Designing a minibinder against a DUF559 domain-containing protein

The target, from a Micromonospora DUF559 domain-containing protein: MIVHQLTIAPDQVGLVQGIMATGSLRTLTDLLLREERYPAICLLDSALSRGLVSGEDLLRIPGLIRGRRGAVAARGYLAEADGRAQSPLETRTRLRCVDGKVPPDALQLAVRDDDGYLLGVGDLGWRGPKVIAEADGRGAHDSPQAVFADRRRQNRLVNAGWTVLRFTWADTLHPEYIPWTVREAIGAVRSAR

The starting binder, 63 residues long: SMTITYTKSDDSKATPAEVEELLFLVALSKSMTGGEPEELEKAFNRATEPLKDEGIDASLTVN

Co-folded model of the target and the binder:
Amino acid sequence: MIVHQLTIAPDQVGLVQGIMATGSLRTLTDLLLREERYPAICLLDSALSRGLVSGEDLLRIPGLIRGRRGAVAARGYLAEADGRAQSPLETRTRLRCVDGKVPPDALQLAVRDDDGYLLGVGDLGWRGPKVIAEADGRGAHDSPQAVFADRRRQNRLVNAGWTVLRFTWADTLHPEYIPWTVREAIGAVRSAR
Amino acid sequence: SMTITYTKSDDSKATPAEVEELLFLVALSKSMTGGEPEELEKAFNRATEPLKDEGIDASLTVN
């Protein structure tokens, strides 16, 4: 048995334009039938967000999965997909909140001051209590300029009266921490009124 | 960096089409896991299971 190896450069891997021909949609569909809910919805959200599939493409999938093992669950994943999520971390954070019965009322929430000036965009938002949850991924600190901008954006949101929570991938591995933390923030706001 | 390690039942190298499929499965696995190394390796290994019926046994290592 001869063992072969393929070494992959960091920028070599990505969904390529046109890769979602019939065969590529079948590969995605096969994964949806086999994967658990969180990774499946992460896949769908990422593909939608990056423009690699359209909502029209997703409409074809129920026909492709009809009568196959896993089809009921996969139809549920399609219904839960949301292309506004810009990373798998955002998707997992949202799903933890949904499962914890504190679903956000907005994704990619634009926060503006009284003059309509944009103060920032939060990943997940609860408008009433003015709570934002941020998916704090590694890409956010790629450059000193990006770190500065993120800190200043957060200060603008806090100064405008928003509570800003930040969650990591590790936090999403636990079913209760994220929804508990969001619920505590909402409760603290209501108690301070 | 990442390395795909694979064998084929006929000991041949992967064809260009097979290489594209393996790279596509890495990309899909990254989308499912956010690139977390242990999760990415597990997701890729699950995604390649059907290829075993086609004579390809593949795994991913994230360094």

All structures and binding effects described here are computed predictions, and none has been measured.

The binder's first strand pairs with the target strand from His4 to Ile8, and the following loop rests on the target's N-terminus. The binder's first helix crosses a largely nonpolar surface that includes target Val13, Leu31 and Leu43, while its second helix reaches target Arg34 and Glu35. Each mutant is made from the best design so far, called the incumbent.

1. Relative to the incumbent, Lys30 to Arg is predicted to bind worse. In the first helix, lysine only grazes target Val13 and Pro88, whereas arginine settles against Val13. The charge is unchanged, and the contacts do not explain the loss.

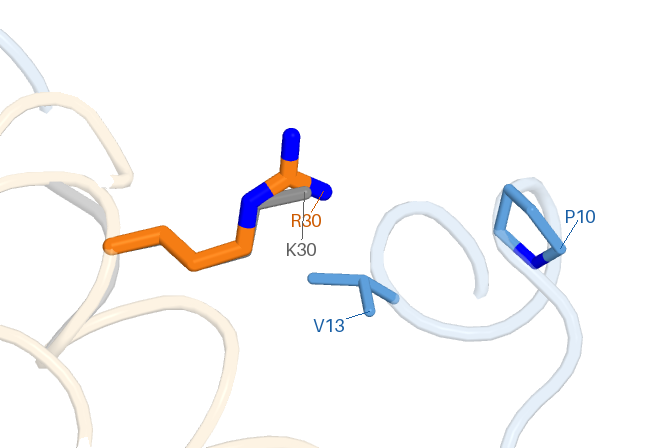
Binder Lys30 to Arg, with the old side chain gray, the new one orange, and target Pro10 and Val13 blue. The close-ups each come from a single predicted structure, whose polar contacts are dashed; the text counts only contacts that most of the models share.

2. With Leu28 to Met and Ser31 to Asp, the binder is expected to bind more avidly. Both lie in the first helix. Met28 keeps target Leu43 and trades Leu31 for Arg50 and Leu52. Asp31 retains the hydrogen bond to target Ser46 and adds a salt bridge to Arg50. The charge pair plausibly helps, though neither edit is tested alone. Both are carried forward.

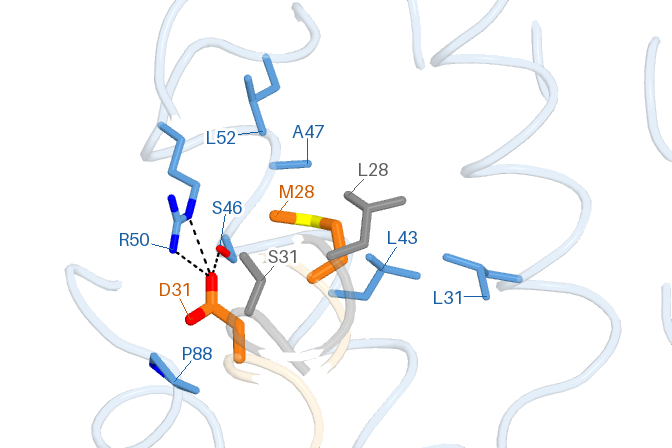
Leu28 to Met and Ser31 to Asp, near target Leu43, Ser46, Arg50 and Leu52.

3. The Asp11 to Gly mutant is modelled as about as good a binder as the incumbent, which stays. This loop position gives up target Met1 and Ile2 but keeps its backbone hydrogen bond to His4, suggesting that the side chain is dispensable.

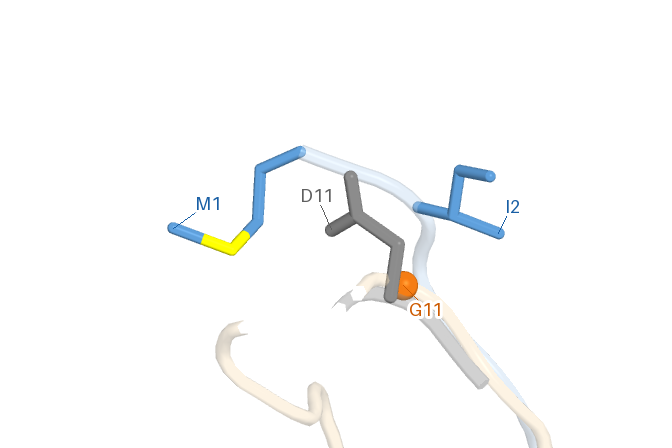
Asp11 to Gly, beside target Met1 and Ile2.

4. When Met32 to Ile is applied, binding is predicted to weaken. Both side chains reach from the first helix to target Glu35, Pro39 and Leu43. With the partners unchanged, shape may matter: β-branched isoleucine is less adaptable than methionine.

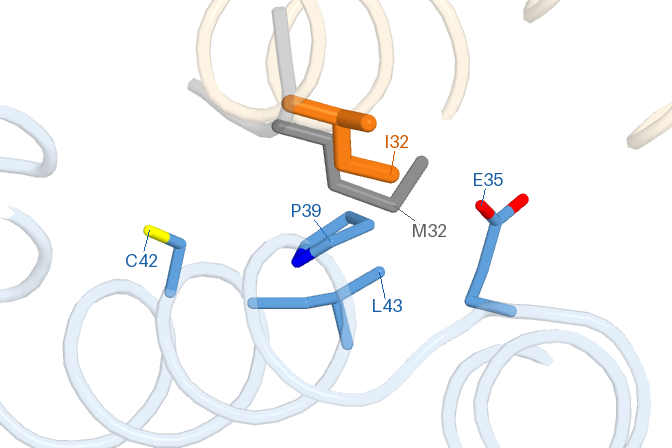
Met32 to Ile, with target Glu35, Pro39, Cys42 and Leu43.

5. Together, Met2 to Phe, Leu23 to Val and Ala27 to Glu are predicted to bind worse than the incumbent. Phe2 keeps the strand pairing but shifts its side chain from target Ile8 to Pro10 and Val13. In the first helix, the shorter Val23 nearly loses Ile8, and Glu27 leaves target Val16 and forms a salt bridge with Arg50. Poorer cover of Ile8 may outweigh that bridge.

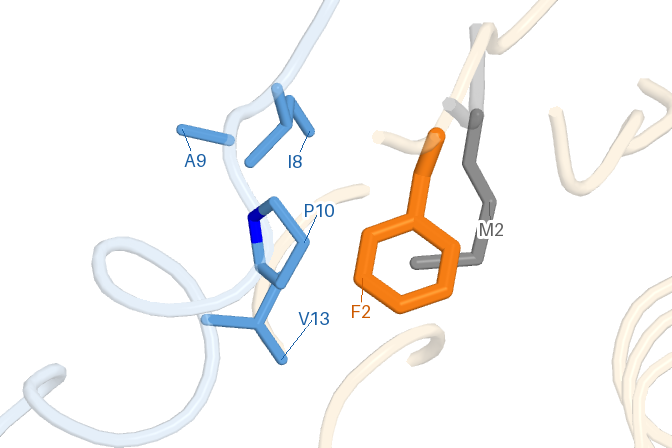
Met2 to Phe, near target Ile8, Pro10 and Val13.

6. With Glu21 to Lys and Glu54 to Pro, the binder is expected to bind about as avidly as the incumbent. Either residue at position 21, in the first helix, hydrogen-bonds to target Thr27. Pro54 removes the second helix's salt bridge to target Arg26, which therefore seems inessential. Neither edit is kept.

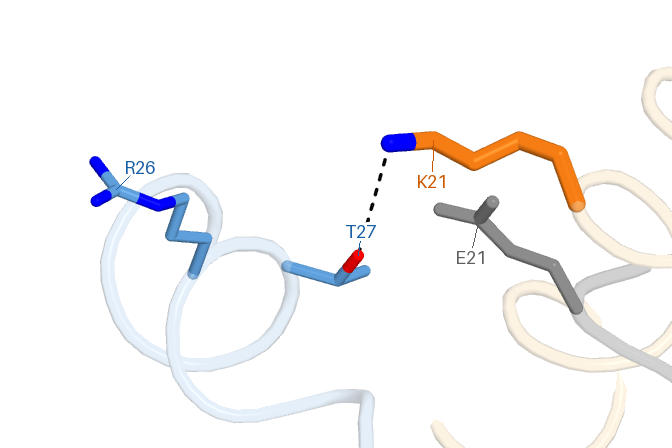
Glu21 to Lys, beside target Arg26 and Thr27.

7. The mutant with Tyr6 to Val and Asp11 to Gly is modelled as a worse binder. Val6 still pairs with the target backbone but lacks the ring's packing against His4 and Leu6, and binder residues 11 and 12 lose their hydrogen bonds to His4. Since Gly11 alone is tolerated, the likely cause is Val6, alone or in combination.

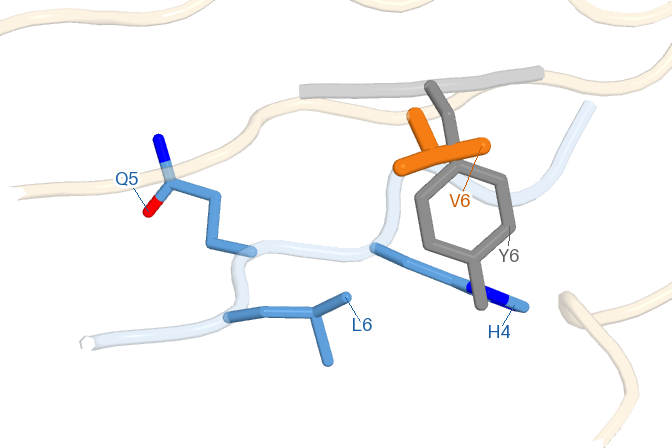
Tyr6 to Val, opposite target His4, Gln5 and Leu6.

8. When Arg46 to Lys is applied, binding is expected to weaken. Lysine preserves the second helix's salt bridge to target Glu35, and its backbone hydrogen-bonds to Arg34. These contacts offer no clear reason for the decline.

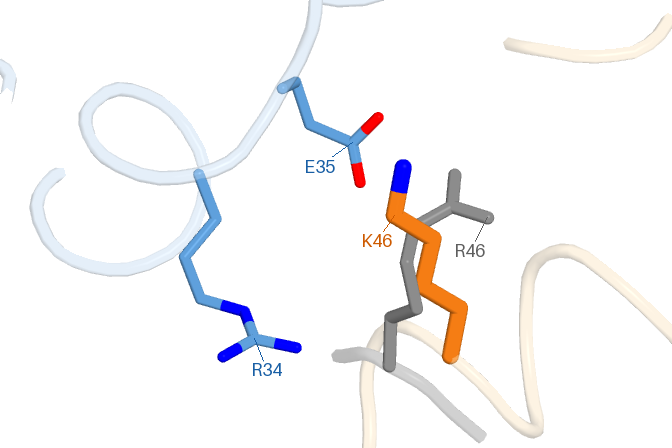
Arg46 to Lys, with target Arg34 and Glu35.

9. Relative to the incumbent, Tyr6 to Lys, Leu22 to Val and Lys30 to Ala together are predicted to bind far worse. The complex cannot be modelled reliably, so the new contacts are unknown. Beforehand, Tyr6 lies against target His4 and Leu6, Leu22 brushes Leu6, and Lys30 meets Val13. Losing the ring again may contribute.

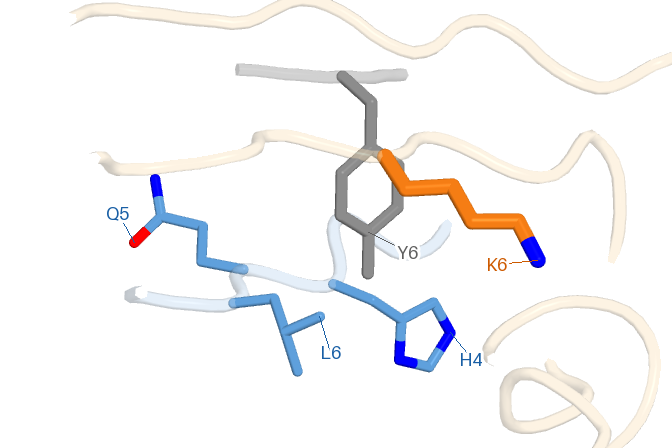
Tyr6 to Lys, with target His4, Gln5 and Leu6.

10. The binder with Phe24 to Arg is expected to bind more avidly. From the first helix, phenylalanine rests on target Thr27 and Leu52. Arginine lies along Met20, Gly23 and Thr27 and hydrogen-bonds to the backbone of Met20 and Thr22. A long hydrogen-bond donor appears to suit these backbone carbonyls, and Arg24 joins the incumbent.

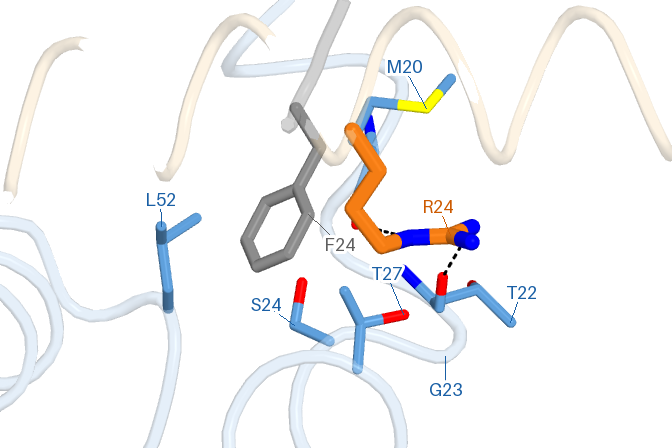
Phe24 to Arg, among target Met20, Thr22, Gly23, Thr27 and Leu52.

11. The Met2 to Lys mutant is computed to bind about as well as the incumbent and is not adopted. Side-chain packing against target Ile8 disappears while the backbone hydrogen bond survives, so this strand position seems to work mainly through its backbone.

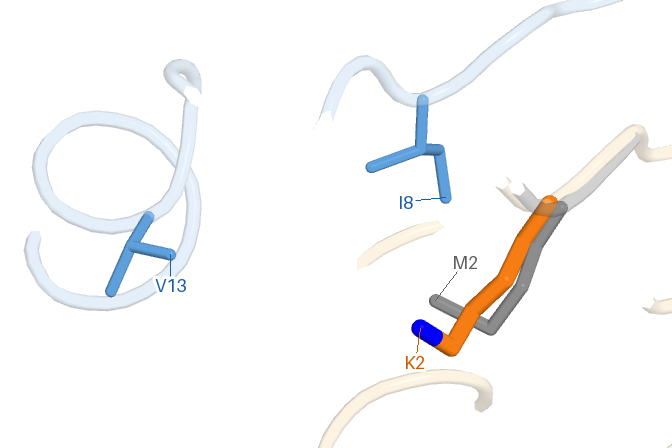
Met2 to Lys, near target Ile8 and Val13.

12. When Glu21 to Ser, Leu22 to Ile and Leu25 to Gln are applied, predicted binding weakens greatly. Ser21 loses the hydrogen bond to target Thr27, and polar Gln25 scarcely reaches Thr27 and Leu31, which leucine covers. Position 22 remains marginal to target Leu6. This stretch of the first helix seems to lose its grip, though no single edit can be blamed.

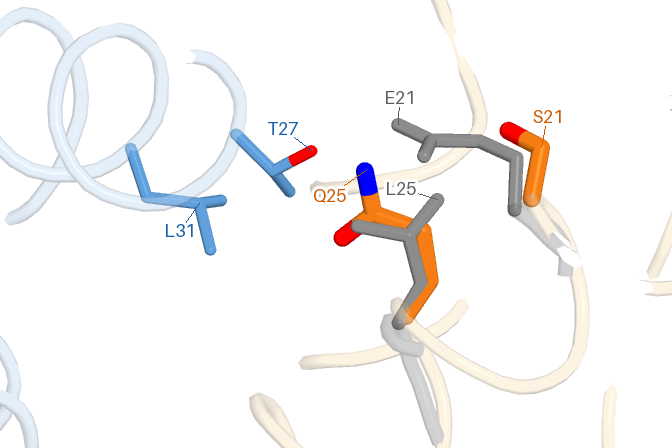
Glu21 to Ser and Leu25 to Gln, facing target Thr27 and Leu31.

13. Combined, Ile4 to Val, Lys13 to Leu and Asp31 to Thr are predicted to bind worse than the incumbent. Val4 in the strand and Leu13 in the loop keep their respective target partners, Leu6 and His4. Neutral Thr31 loses target Ser46 and the Arg50 salt bridge, making it the likeliest cause.

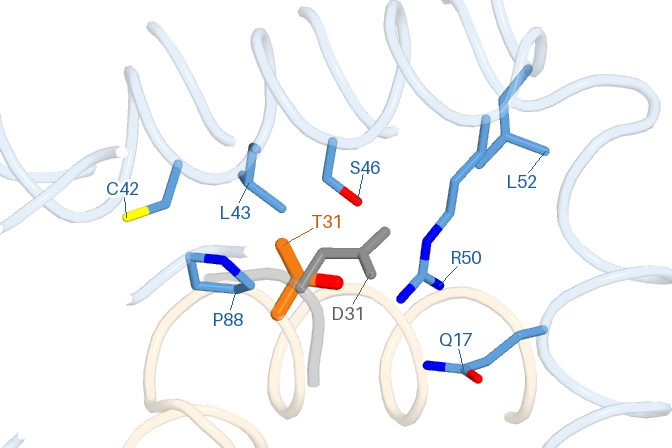
Asp31 to Thr, near target Leu43, Ser46 and Arg50.

14. With Arg24 to Glu and Asp31 to Glu, the binder is expected to bind about as avidly as the incumbent, which stays. Glu24 exchanges the bonds to the target backbone for hydrogen bonds to Ser24 and Thr27, while Glu31 preserves the bridge to target Arg50. Position 24 apparently need not be positive, although the edits could offset each other.

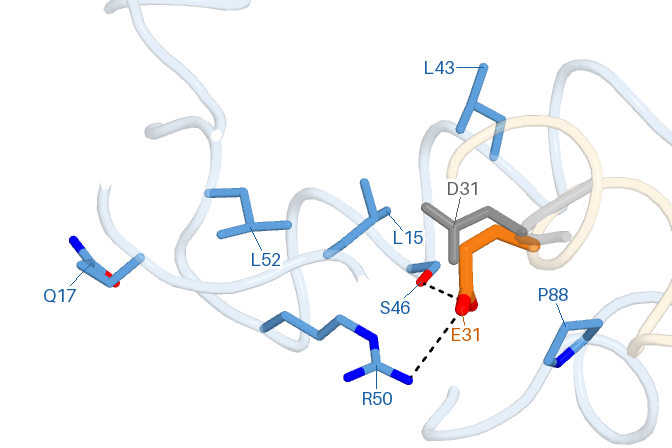
Asp31 to Glu, near target Leu15, Ser46 and Arg50.

15. The mutant with Met32 to Glu, Arg46 to His and Pro50 to Asp is modelled as a far worse binder, with no dependable placement on the target. In the incumbent, Met32 nestles among target Leu31, Glu35, Pro39 and Leu43, Arg46 pairs with Glu35, and Pro50 touches Arg34. Burying an acid near Glu35 while removing its positive partner is plausibly costly.

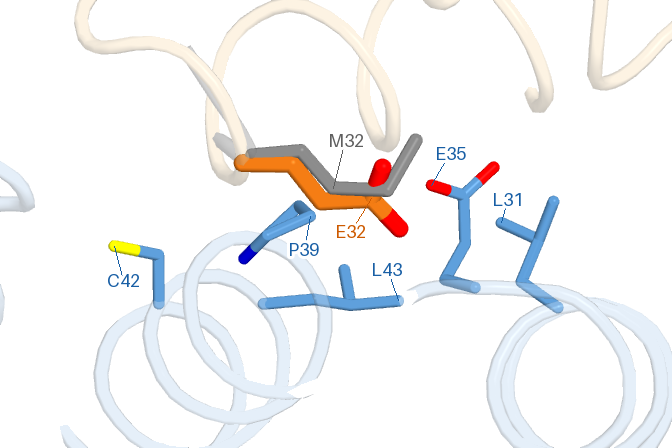
Met32 to Glu, overlaid on the incumbent's pose, with target Leu31, Glu35, Pro39 and Leu43.

16. When Thr33 to Tyr and Pro50 to Ala are applied, binding is predicted to weaken. Thr33, in the first helix, only skims target Trp169, whereas tyrosine hydrogen-bonds to Glu35 and meets Pro39. However, Ala50 loses target Arg34, and binder Arg24 loses its packing against target Met20. These losses may outweigh the gains.

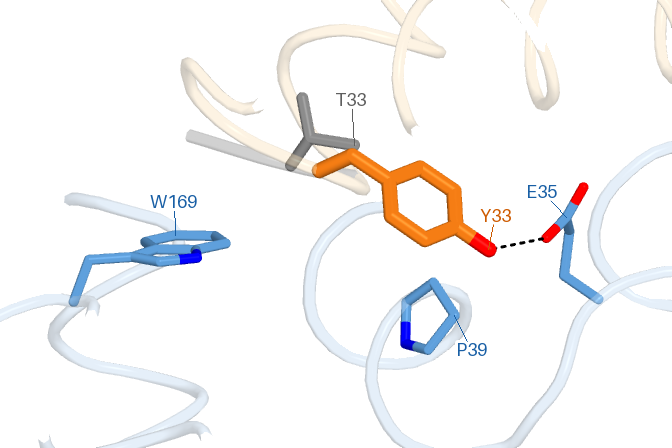
Thr33 to Tyr, with target Glu35, Pro39 and Trp169.

17. Relative to the incumbent, Ala27 to Leu, Lys30 to Arg and Glu36 to Gln together are predicted to bind better. Alanine touches only target Gln17, while leucine also covers Val16 and Met20. Arg30 eases away from target Val13, and loop residue Gln36 keeps Trp169. Added nonpolar burial by Leu27 is a reasonable explanation, but it is not isolated. All three edits are kept.

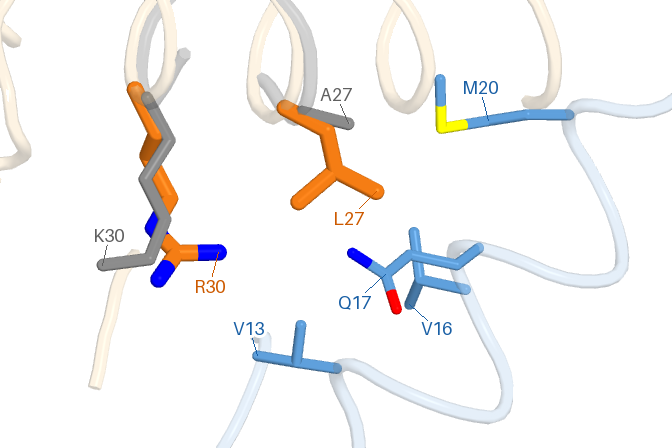
Ala27 to Leu and Lys30 to Arg, with target Val13, Val16, Gln17 and Met20.

The best design overall carries Arg24, Leu27, Met28, Arg30, Asp31 and Gln36. It is predicted to bind far better than the start, with a confidently modelled interface.

Its sequence: SMTITYTKSDDSKATPAEVEELLRLVLMSRDMTGGQPEELEKAFNRATEPLKDEGIDASLTVN

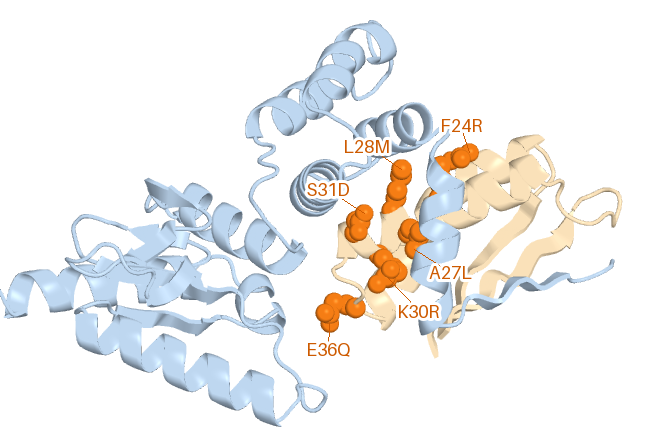
The final complex, with the target pale blue, the binder pale orange and the changed side chains as orange spheres.

The predictions favor a binder that pairs with the target strand through the backbone of positions 2, 4 and 6, with tyrosine at 6 covering target His4 and Leu6. Along the first helix, they favor leucines at 23, 25 and 27 and methionines at 28 and 32, although of these only 32 is tested alone. The preferred polar anchors are a long hydrogen-bonding side chain at 24, an acid at 31 facing target Arg50, and arginine at 46 facing target Glu35.

Positions 2, 11 and 54 appear tolerant. The predictions argue against isoleucine at 32, lysine at 46 and arginine at 30 as a lone edit. Least favored are combinations that remove the ring at 6, put a polar residue at 25, or place an acid at 32 while giving up Arg46 and Pro50.